# A nanobody against a phage tail assembly protein

The starting design is a 117-residue nanobody that sits against a phage tail assembly protein from Enterobacterales, using all three CDRs and part of its framework.

Target sequence: MQFTETGTLAYGVQHNGVIHRDFEIRLQTVGDEIEVVAEVGSDIVDANFTVHLLARTLLRLGSIPAEEITPELLKDNLIYEDYTALLKAGRGAKKKLMDMKNGSETTDSTASSSASSDSLKPTSDA

Starting design: QVQLVESGGGLVQPGGSLRLSCAASRSIEDVLIAGWYRQAPGKERESVASHFLFGSTAYADSVKGRFTISRDNAKNTVYLQMNSLKPEDTAVYYCTTKKYYDADFSWGQGTQVTVSS

Structure prediction before any mutation:
Amino acid sequence: MQFTETGTLAYGVQHNGVIHRDFEIRLQTVGDEIEVVAEVGSDIVDANFTVHLLARTLLRLGSIPAEEITPELLKDNLIYEDYTALLKAGRGAKKKLMDMKNGSETTDSTASSSASSDSLKPTSDA
Amino acid sequence: QVQLVESGGGLVQPGGSLRLSCAASRSIEDVLIAGWYRQAPGKERESVASHFLFGSTAYADSVKGRFTISRDNAKNTVYLQMNSLKPEDTAVYYCTTKKYYDADFSWGQGTQVTVSS
Repeated sequence: MQFTETGTLAYGVQHNGVIHRDFEIRLQTVGDEIEVVAEVGSDIVDANFTVHLLARTLLRLGSIPAEEITPELLKDNLIYEDYTALLKAGRGAKKKLMDMKNGSETTDSTASSSASSDSLKPTSDA
Repeated sequence: QVQLVESGGGLVQPGGSLRLSCAASRSIEDVLIAGWYRQAPGKERESVASHFLFGSTAYADSVKGRFTISRDNAKNTVYLQMNSLKPEDTAVYYCTTKKYYDADFSWGQGTQVTVSS
């Protein structure tokens, strides 16, 4: 089960001459932390641990192939305002999960993207 | 914003031990990264140890096997247990934390550790 949040970057990420702005981001897992720790070690500030997590949790960024959404792409192309937008979207995904645990559903303030797959279905604890 | 206050530094002989504490002004349960850095006079600040949200840890090679980072969410405190101290461990030690949703790290003011005969 995955909880996600969607949005649109203000500036976007350039990839092969095209600017990509639409995104979907999921919650991080224990596996994500393990893998990023292996990649960056103890130098969390200079290696930008959070950007490595973003690269793993971005399910979609425009039409960029998933395997090409890398920490390097984000480090080179993600403008500060867009970086904070992705962090905020991660909070939105966590809020959806917390609302599900409390038996309430979050009113989705984000316009739904058409063409999204609906194959994932959240489970209610209530 | 999180305020961090370090304590537990001091003067210790080589081979001795110290336990540093970093008290946070707010809950650290959702802190993505908690860490200790150190800076000796005339040198650049360097990482020492990091503790991550799901319990992973990482250490600088120079301290592996001697230092242990931990955190106690109930007490909003990050610890650094330092054993088998050496003169080259002499530095100001800084605590840092970052929540996933914050753009920047929070830093303490530091606590002095001096390892000398």

Numbering is sequential along each chain, not an antibody scheme. CDR2 wraps target E33 in hydrogen bonds, CDR1 rests on target I44, F49 and L53, and CDR3 reaches the helical surface from target Y80 to K94. The framework meets the target loop carrying S42, I44 and V45.

All structures and outcomes here come from computational prediction, not measurement. Each step edits the template, the best design so far.

## Step 1: F to W at position 54, Y to R at position 59

In CDR2, F54 lies against target Q28, T29, V30 and E33, while Y59 grazes target S42. Predicted binding is sharply reduced, and no reliable pose emerges. Tryptophan may be too bulky, though the arginine could also contribute.

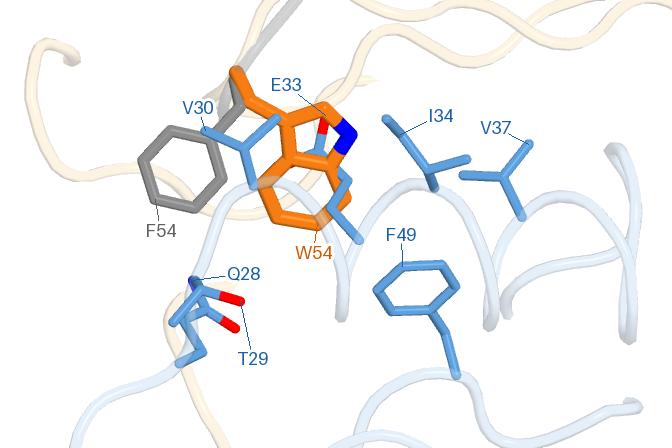
F to W at position 54 overlaid on the template pose, old side chain gray and new orange, with target Q28, V30 and E33 in blue. The close-ups each come from a single predicted structure, whose polar contacts are dashed; the text goes by what most predictions agree on, which may be fewer bonds.

## Step 2: L to S at position 32, L to Y at position 53

CDR1's L32 touches target F49 and L53, and the binder's own L53 hydrogen-bonds through its backbone to target E33. The pair reduces predicted binding and leaves the placement uncertain. Serine may give up useful packing, but neither edit is tested alone.

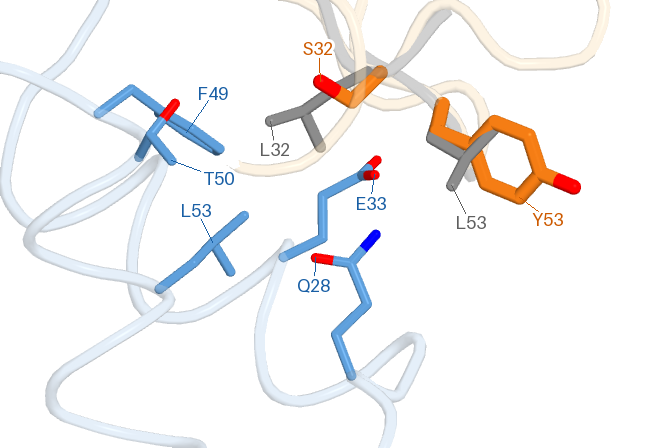
L to S at position 32 and L to Y at position 53, overlaid on the template pose near target E33 and F49.

## Step 3: F to I at position 105

F105 in CDR3 covers target I44 and V45. Predicted binding is reduced, with no dependable pose. A shorter, branched side chain probably cannot match the ring's reach.

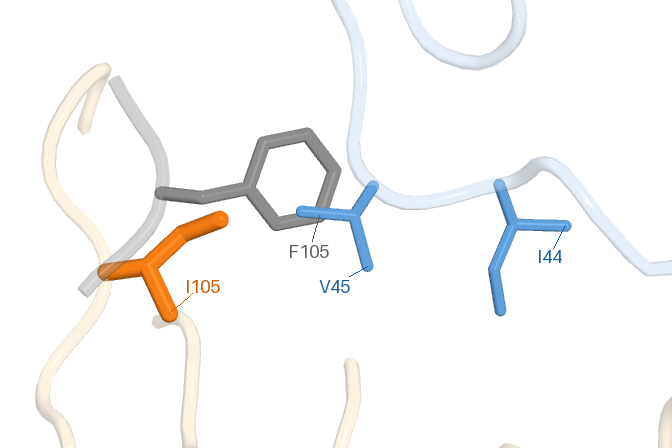
F to I at position 105, beside target I44 and V45.

## Step 4: Y to W at position 59, Y to P at position 100

Binder Y59 skims target S42, and CDR3's Y100 rests on target T50, L53 and L87. A large reduction in predicted binding follows. The complex is poorly defined, perhaps because proline constrains the CDR3 backbone, although tryptophan may share responsibility.

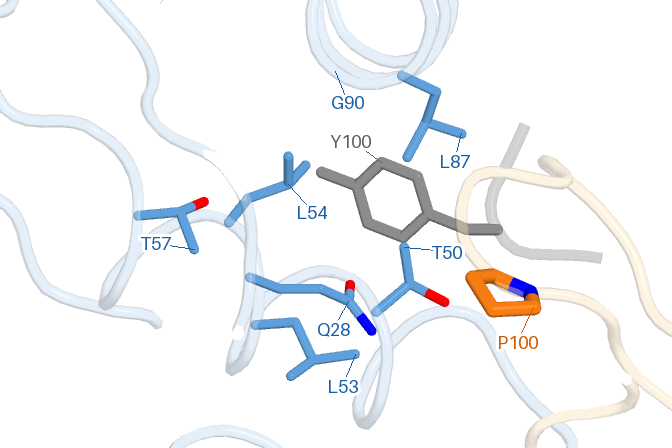
Y to P at position 100, near target T50, L53 and L87.

## Step 5: F to N at position 52

CDR2's F52 sits among target E33, V37, I44 and F49. Predicted binding is greatly reduced, and the nanobody finds no clear position. A small polar amide likely suits this mostly hydrophobic patch poorly.

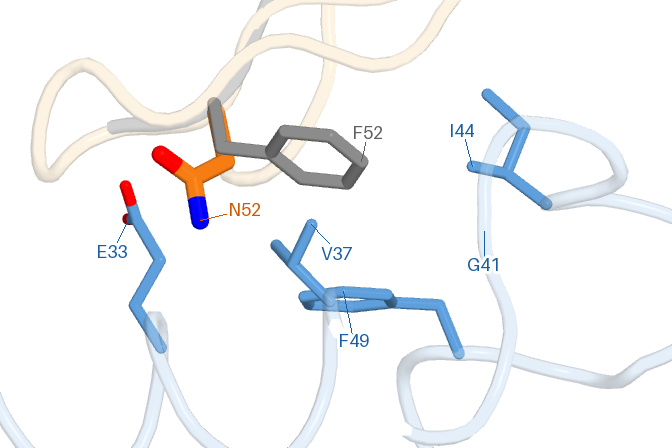
F to N at position 52, overlaid on the template pose near target V37, I44 and F49.

## Step 6: D to Y at position 30, F to K at position 54

CDR1's D30 brushes target K94, while binder F54 covers target Q28 to V30 and E33. These edits strongly reduce predicted binding, leaving no trustworthy pose. Exchanging a well-packed ring for a flexible, charged chain is a plausible cause, though not an isolated one.

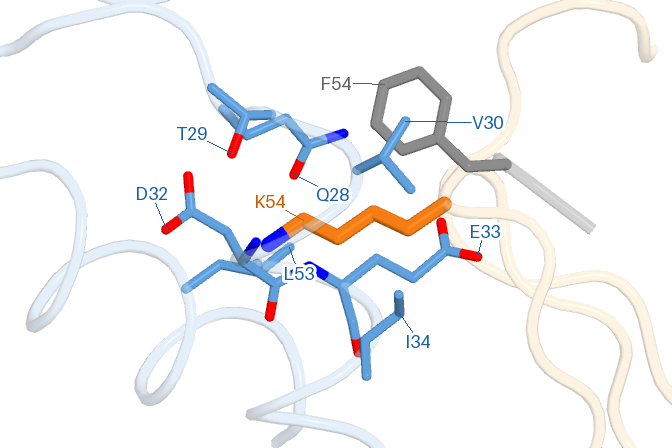
F to K at position 54, overlaid on the template pose near target Q28, V30 and E33.

## Step 7: L to Q at position 32, F to Y at position 52

Binder L32 contacts target F49 and L53, and binder F52 contacts target E33, V37, I44 and F49. Predicted binding is improved, and both edits enter the template.

Q32 still touches target F49 and adds a hydrogen bond to target Q28. Y52 keeps the old ring's partners except I44. Elsewhere, binder F105 gains target D46, while framework Y37 loses its hydrogen bond to target V45. Adding a polar bond while retaining the ring may explain the gain, which belongs to the pair.

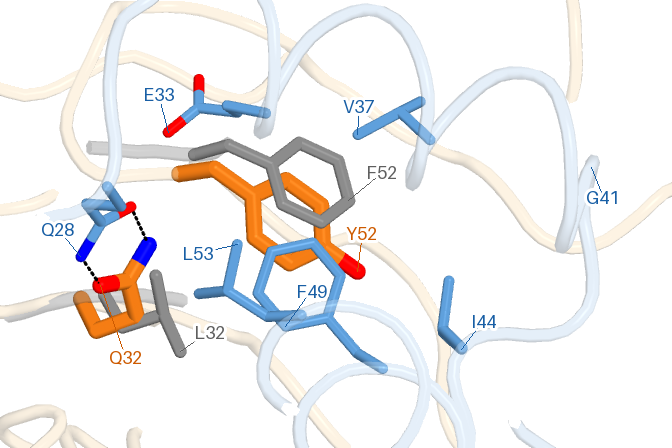
L to Q at position 32 and F to Y at position 52, with target Q28, E33, V37 and F49.

## Step 8: Y to L at position 100, A to P at position 103

In CDR3, Y100 meets target T50, L53 and L87, and A103 meets target Y80. Together the edits improve predicted binding and are carried forward.

L100 only grazes target Q28 and K94, but P103 lies across target Y80, Y83, T84 and L87. Proline may brace the loop against this helix, though its share cannot be separated from leucine's.

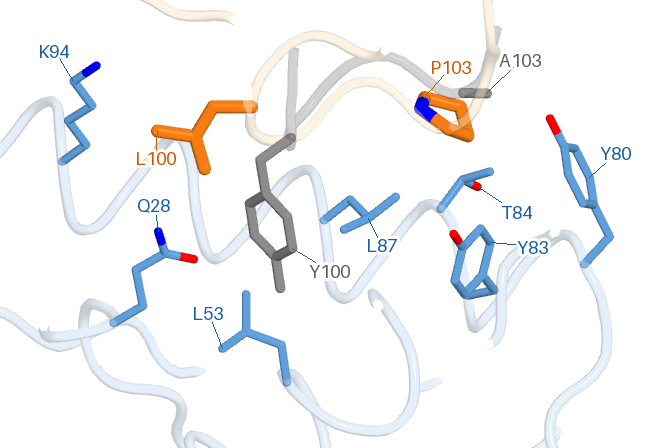
Y to L at position 100 and A to P at position 103, with target Y80, Y83, T84 and L87.

## Step 9: I to F at position 33, F to V at position 105

CDR1's I33 leans on target I44 and F49, and binder F105 on target D46. The result is reduced predicted binding. F33 hardly reaches target I44, V105 has no consistent partner, and binder Y101 loses target K94. Thinner packing is the likely cost.

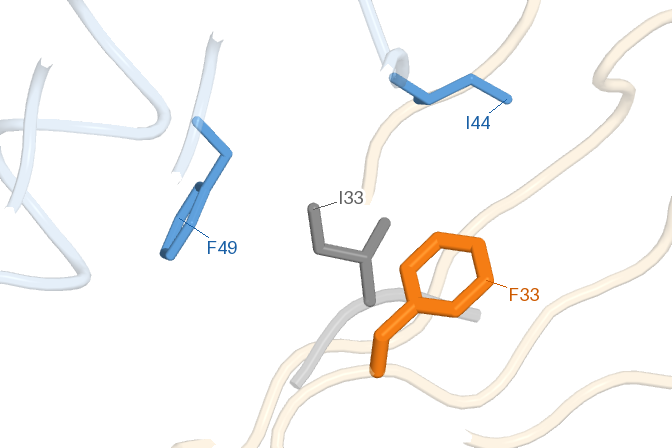
I to F at position 33, beside target I44 and F49.

## Step 10: F to Y at position 54

Binder F54 spans target Q28, T29, V30 and E33. Predicted binding is essentially unchanged, so the template keeps phenylalanine. Tyrosine makes the same contacts, including the backbone bond to target E33, suggesting that the ring matters and the hydroxyl adds little.

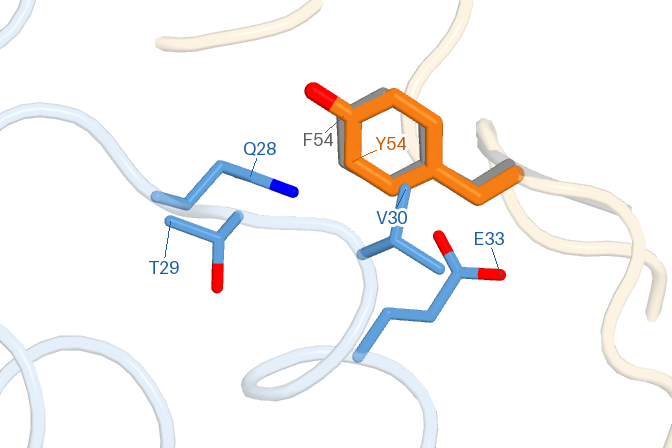
F to Y at position 54, with target Q28, T29, V30 and E33.

## Step 11: I to M at position 33, S to E at position 56

Binder I33 touches target I44 and F49, while CDR2's S56 hydrogen-bonds to target E33 through both backbone and side chain. Predicted binding is heavily reduced, without a settled pose. Glutamate probably repels E33 and removes a hydrogen-bond donor, while methionine's part is unknown.

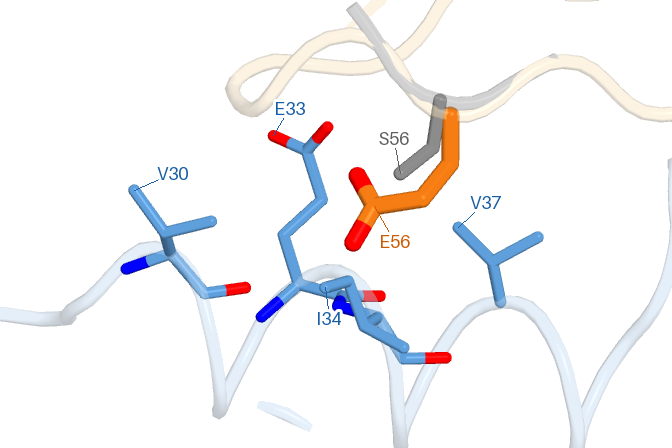
S to E at position 56, overlaid on the template pose near target E33 and V37.

## Step 12: S to W at position 50, L to V at position 53

In CDR2, S50 sits against target I44, and the backbone of L53 bonds to target E33. The edits cause a steep reduction in predicted binding, and no convincing arrangement appears. Tryptophan may crowd the target loop, or valine may distort the CDR2 turn.

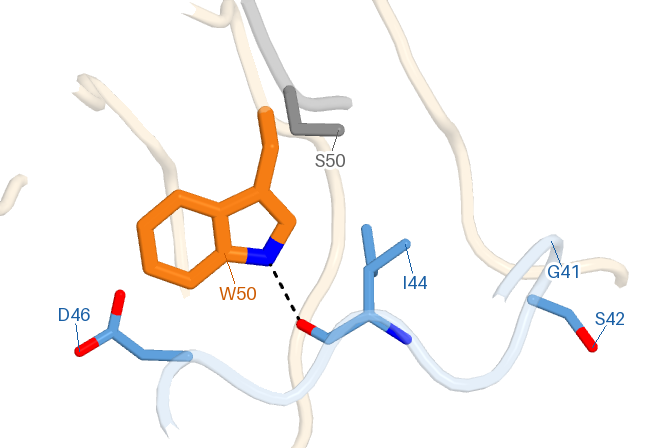
S to W at position 50, near target G41, S42 and I44.

## Step 13: Y to F at position 101

CDR3's Y101 lies along target L87, G90, R91 and K94, with a backbone hydrogen bond to R91. Predicted binding is improved, and F101 joins the template. It keeps all these contacts except L87, so contacts alone do not explain the gain. The hydroxyl may have been costly to bury.

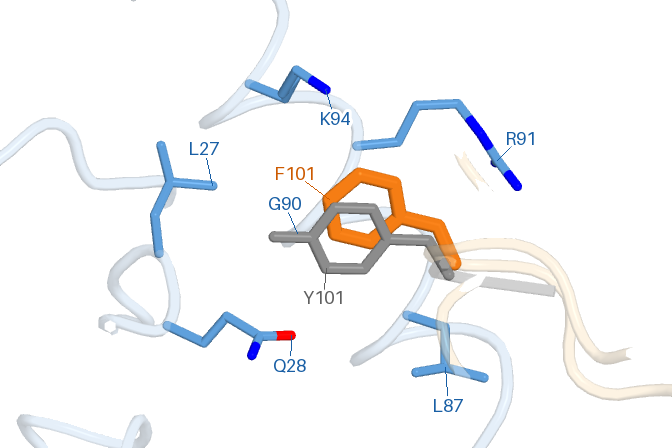
Y to F at position 101, with target L87, G90, R91 and K94.

## Step 14: Y to N at position 59

Binder Y59 makes only glancing contact with target S42. The edit leaves predicted binding about unchanged and is not kept. N59 is equally peripheral. This hints that the partner edits drove the losses in steps 1 and 4, although arginine and tryptophan could behave differently here.

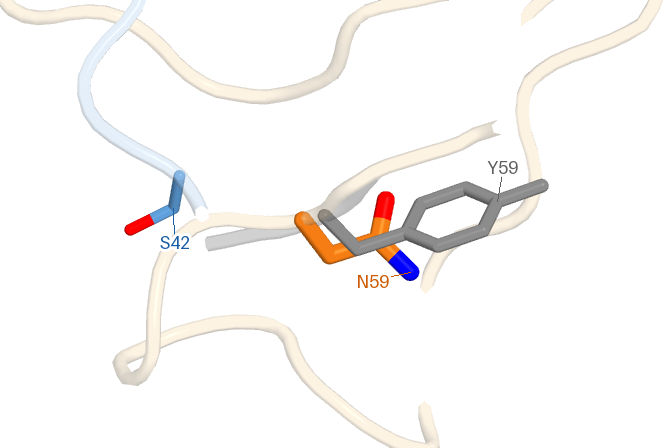
Y to N at position 59, beside target S42.

## Step 15: Q to L at position 32, G to T at position 35

In CDR1, Q32 bonds to target Q28 and touches target F49, while G35 has no stable target contact. Predicted binding is much reduced, and the pose is unresolved. Leucine cannot form the side-chain hydrogen bond, but the starting design accommodates it, so threonine may also disturb the nanobody's own packing.

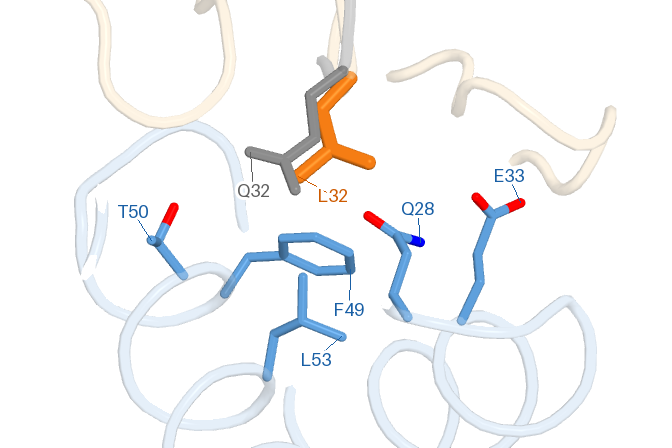
Q to L at position 32, overlaid on the template pose near target Q28 and F49.

## Step 16: K to R at position 98

In the template, CDR3's K98 rests against target T50. This edit improves predicted binding and is retained.

R98 hydrogen-bonds to target T50 and reaches target L87, probably helped by its longer side chain and broad guanidinium group. Binder I33, D61 and F101 gain contacts with target D46, S42 and L27, respectively. Binder Q32, S50 and P103 lose theirs with target F49, I44 and Y80.

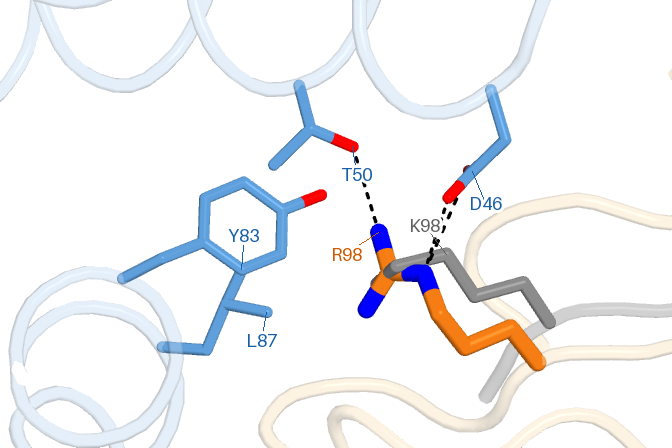
K to R at position 98, with target D46, T50 and L87.

## Step 17: R to K at position 98, P to Y at position 103

Binder R98 engages target T50 and L87, and binder P103 now touches target T84 and K88. Predicted binding is severely reduced, with no credible pose. Earlier templates accommodate lysine, so the likelier main cause is tyrosine, which adds bulk and removes proline's rigidity.

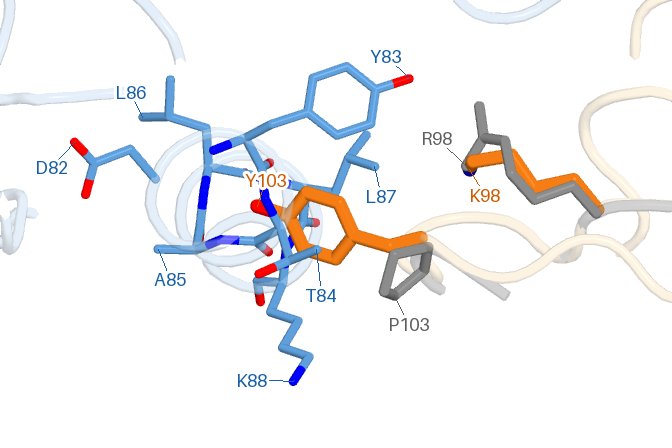
R to K at position 98 and P to Y at position 103, overlaid on the template pose near target T84, L87 and K88.

## The resulting design

The best design comes from step 16 and carries Q32, Y52, R98, L100, F101 and P103. Its predicted binding is greatly improved over the start, and its interface is modelled with confidence.

Final design: QVQLVESGGGLVQPGGSLRLSCAASRSIEDVQIAGWYRQAPGKERESVASHYLFGSTAYADSVKGRFTISRDNAKNTVYLQMNSLKPEDTAVYYCTTRKLFDPDFSWGQGTQVTVSS

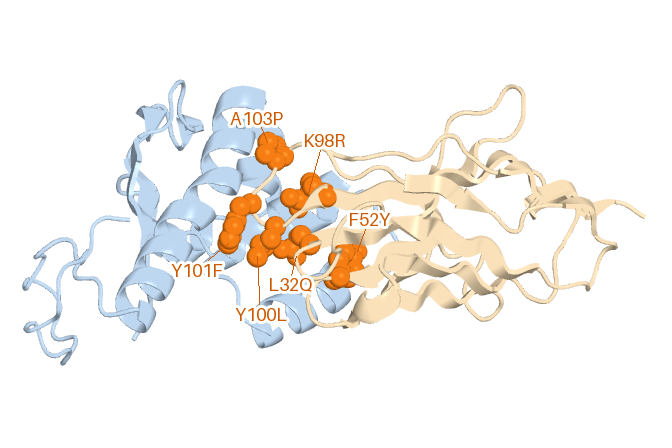
The final complex, with the target pale blue, the binder pale orange and side chains that differ from the start as orange spheres.

## What the target wants from a binder

The predictions favor a CDR2 that surrounds target E33 with backbone hydrogen bonds from positions 53 to 56, supported by serine at 56. They also favor an aromatic ring at 52 against target V37 and F49, and F or Y at 54. In CDR1, the preferred combination has glutamine at 32 bonding to target Q28 and isoleucine at 33 against target F49.

In CDR3, the predictions favor arginine at 98 for target T50 and L87, phenylalanine at 101 along target G90, R91 and K94, proline at 103 together with leucine at 100, and phenylalanine at 105.

Single edits argue against asparagine at binder position 52 and isoleucine at 105. Paired edits suggest, less firmly, avoiding W or K at 54, an acid at 56, proline at 100, and added bulk at 35, 50 or 103.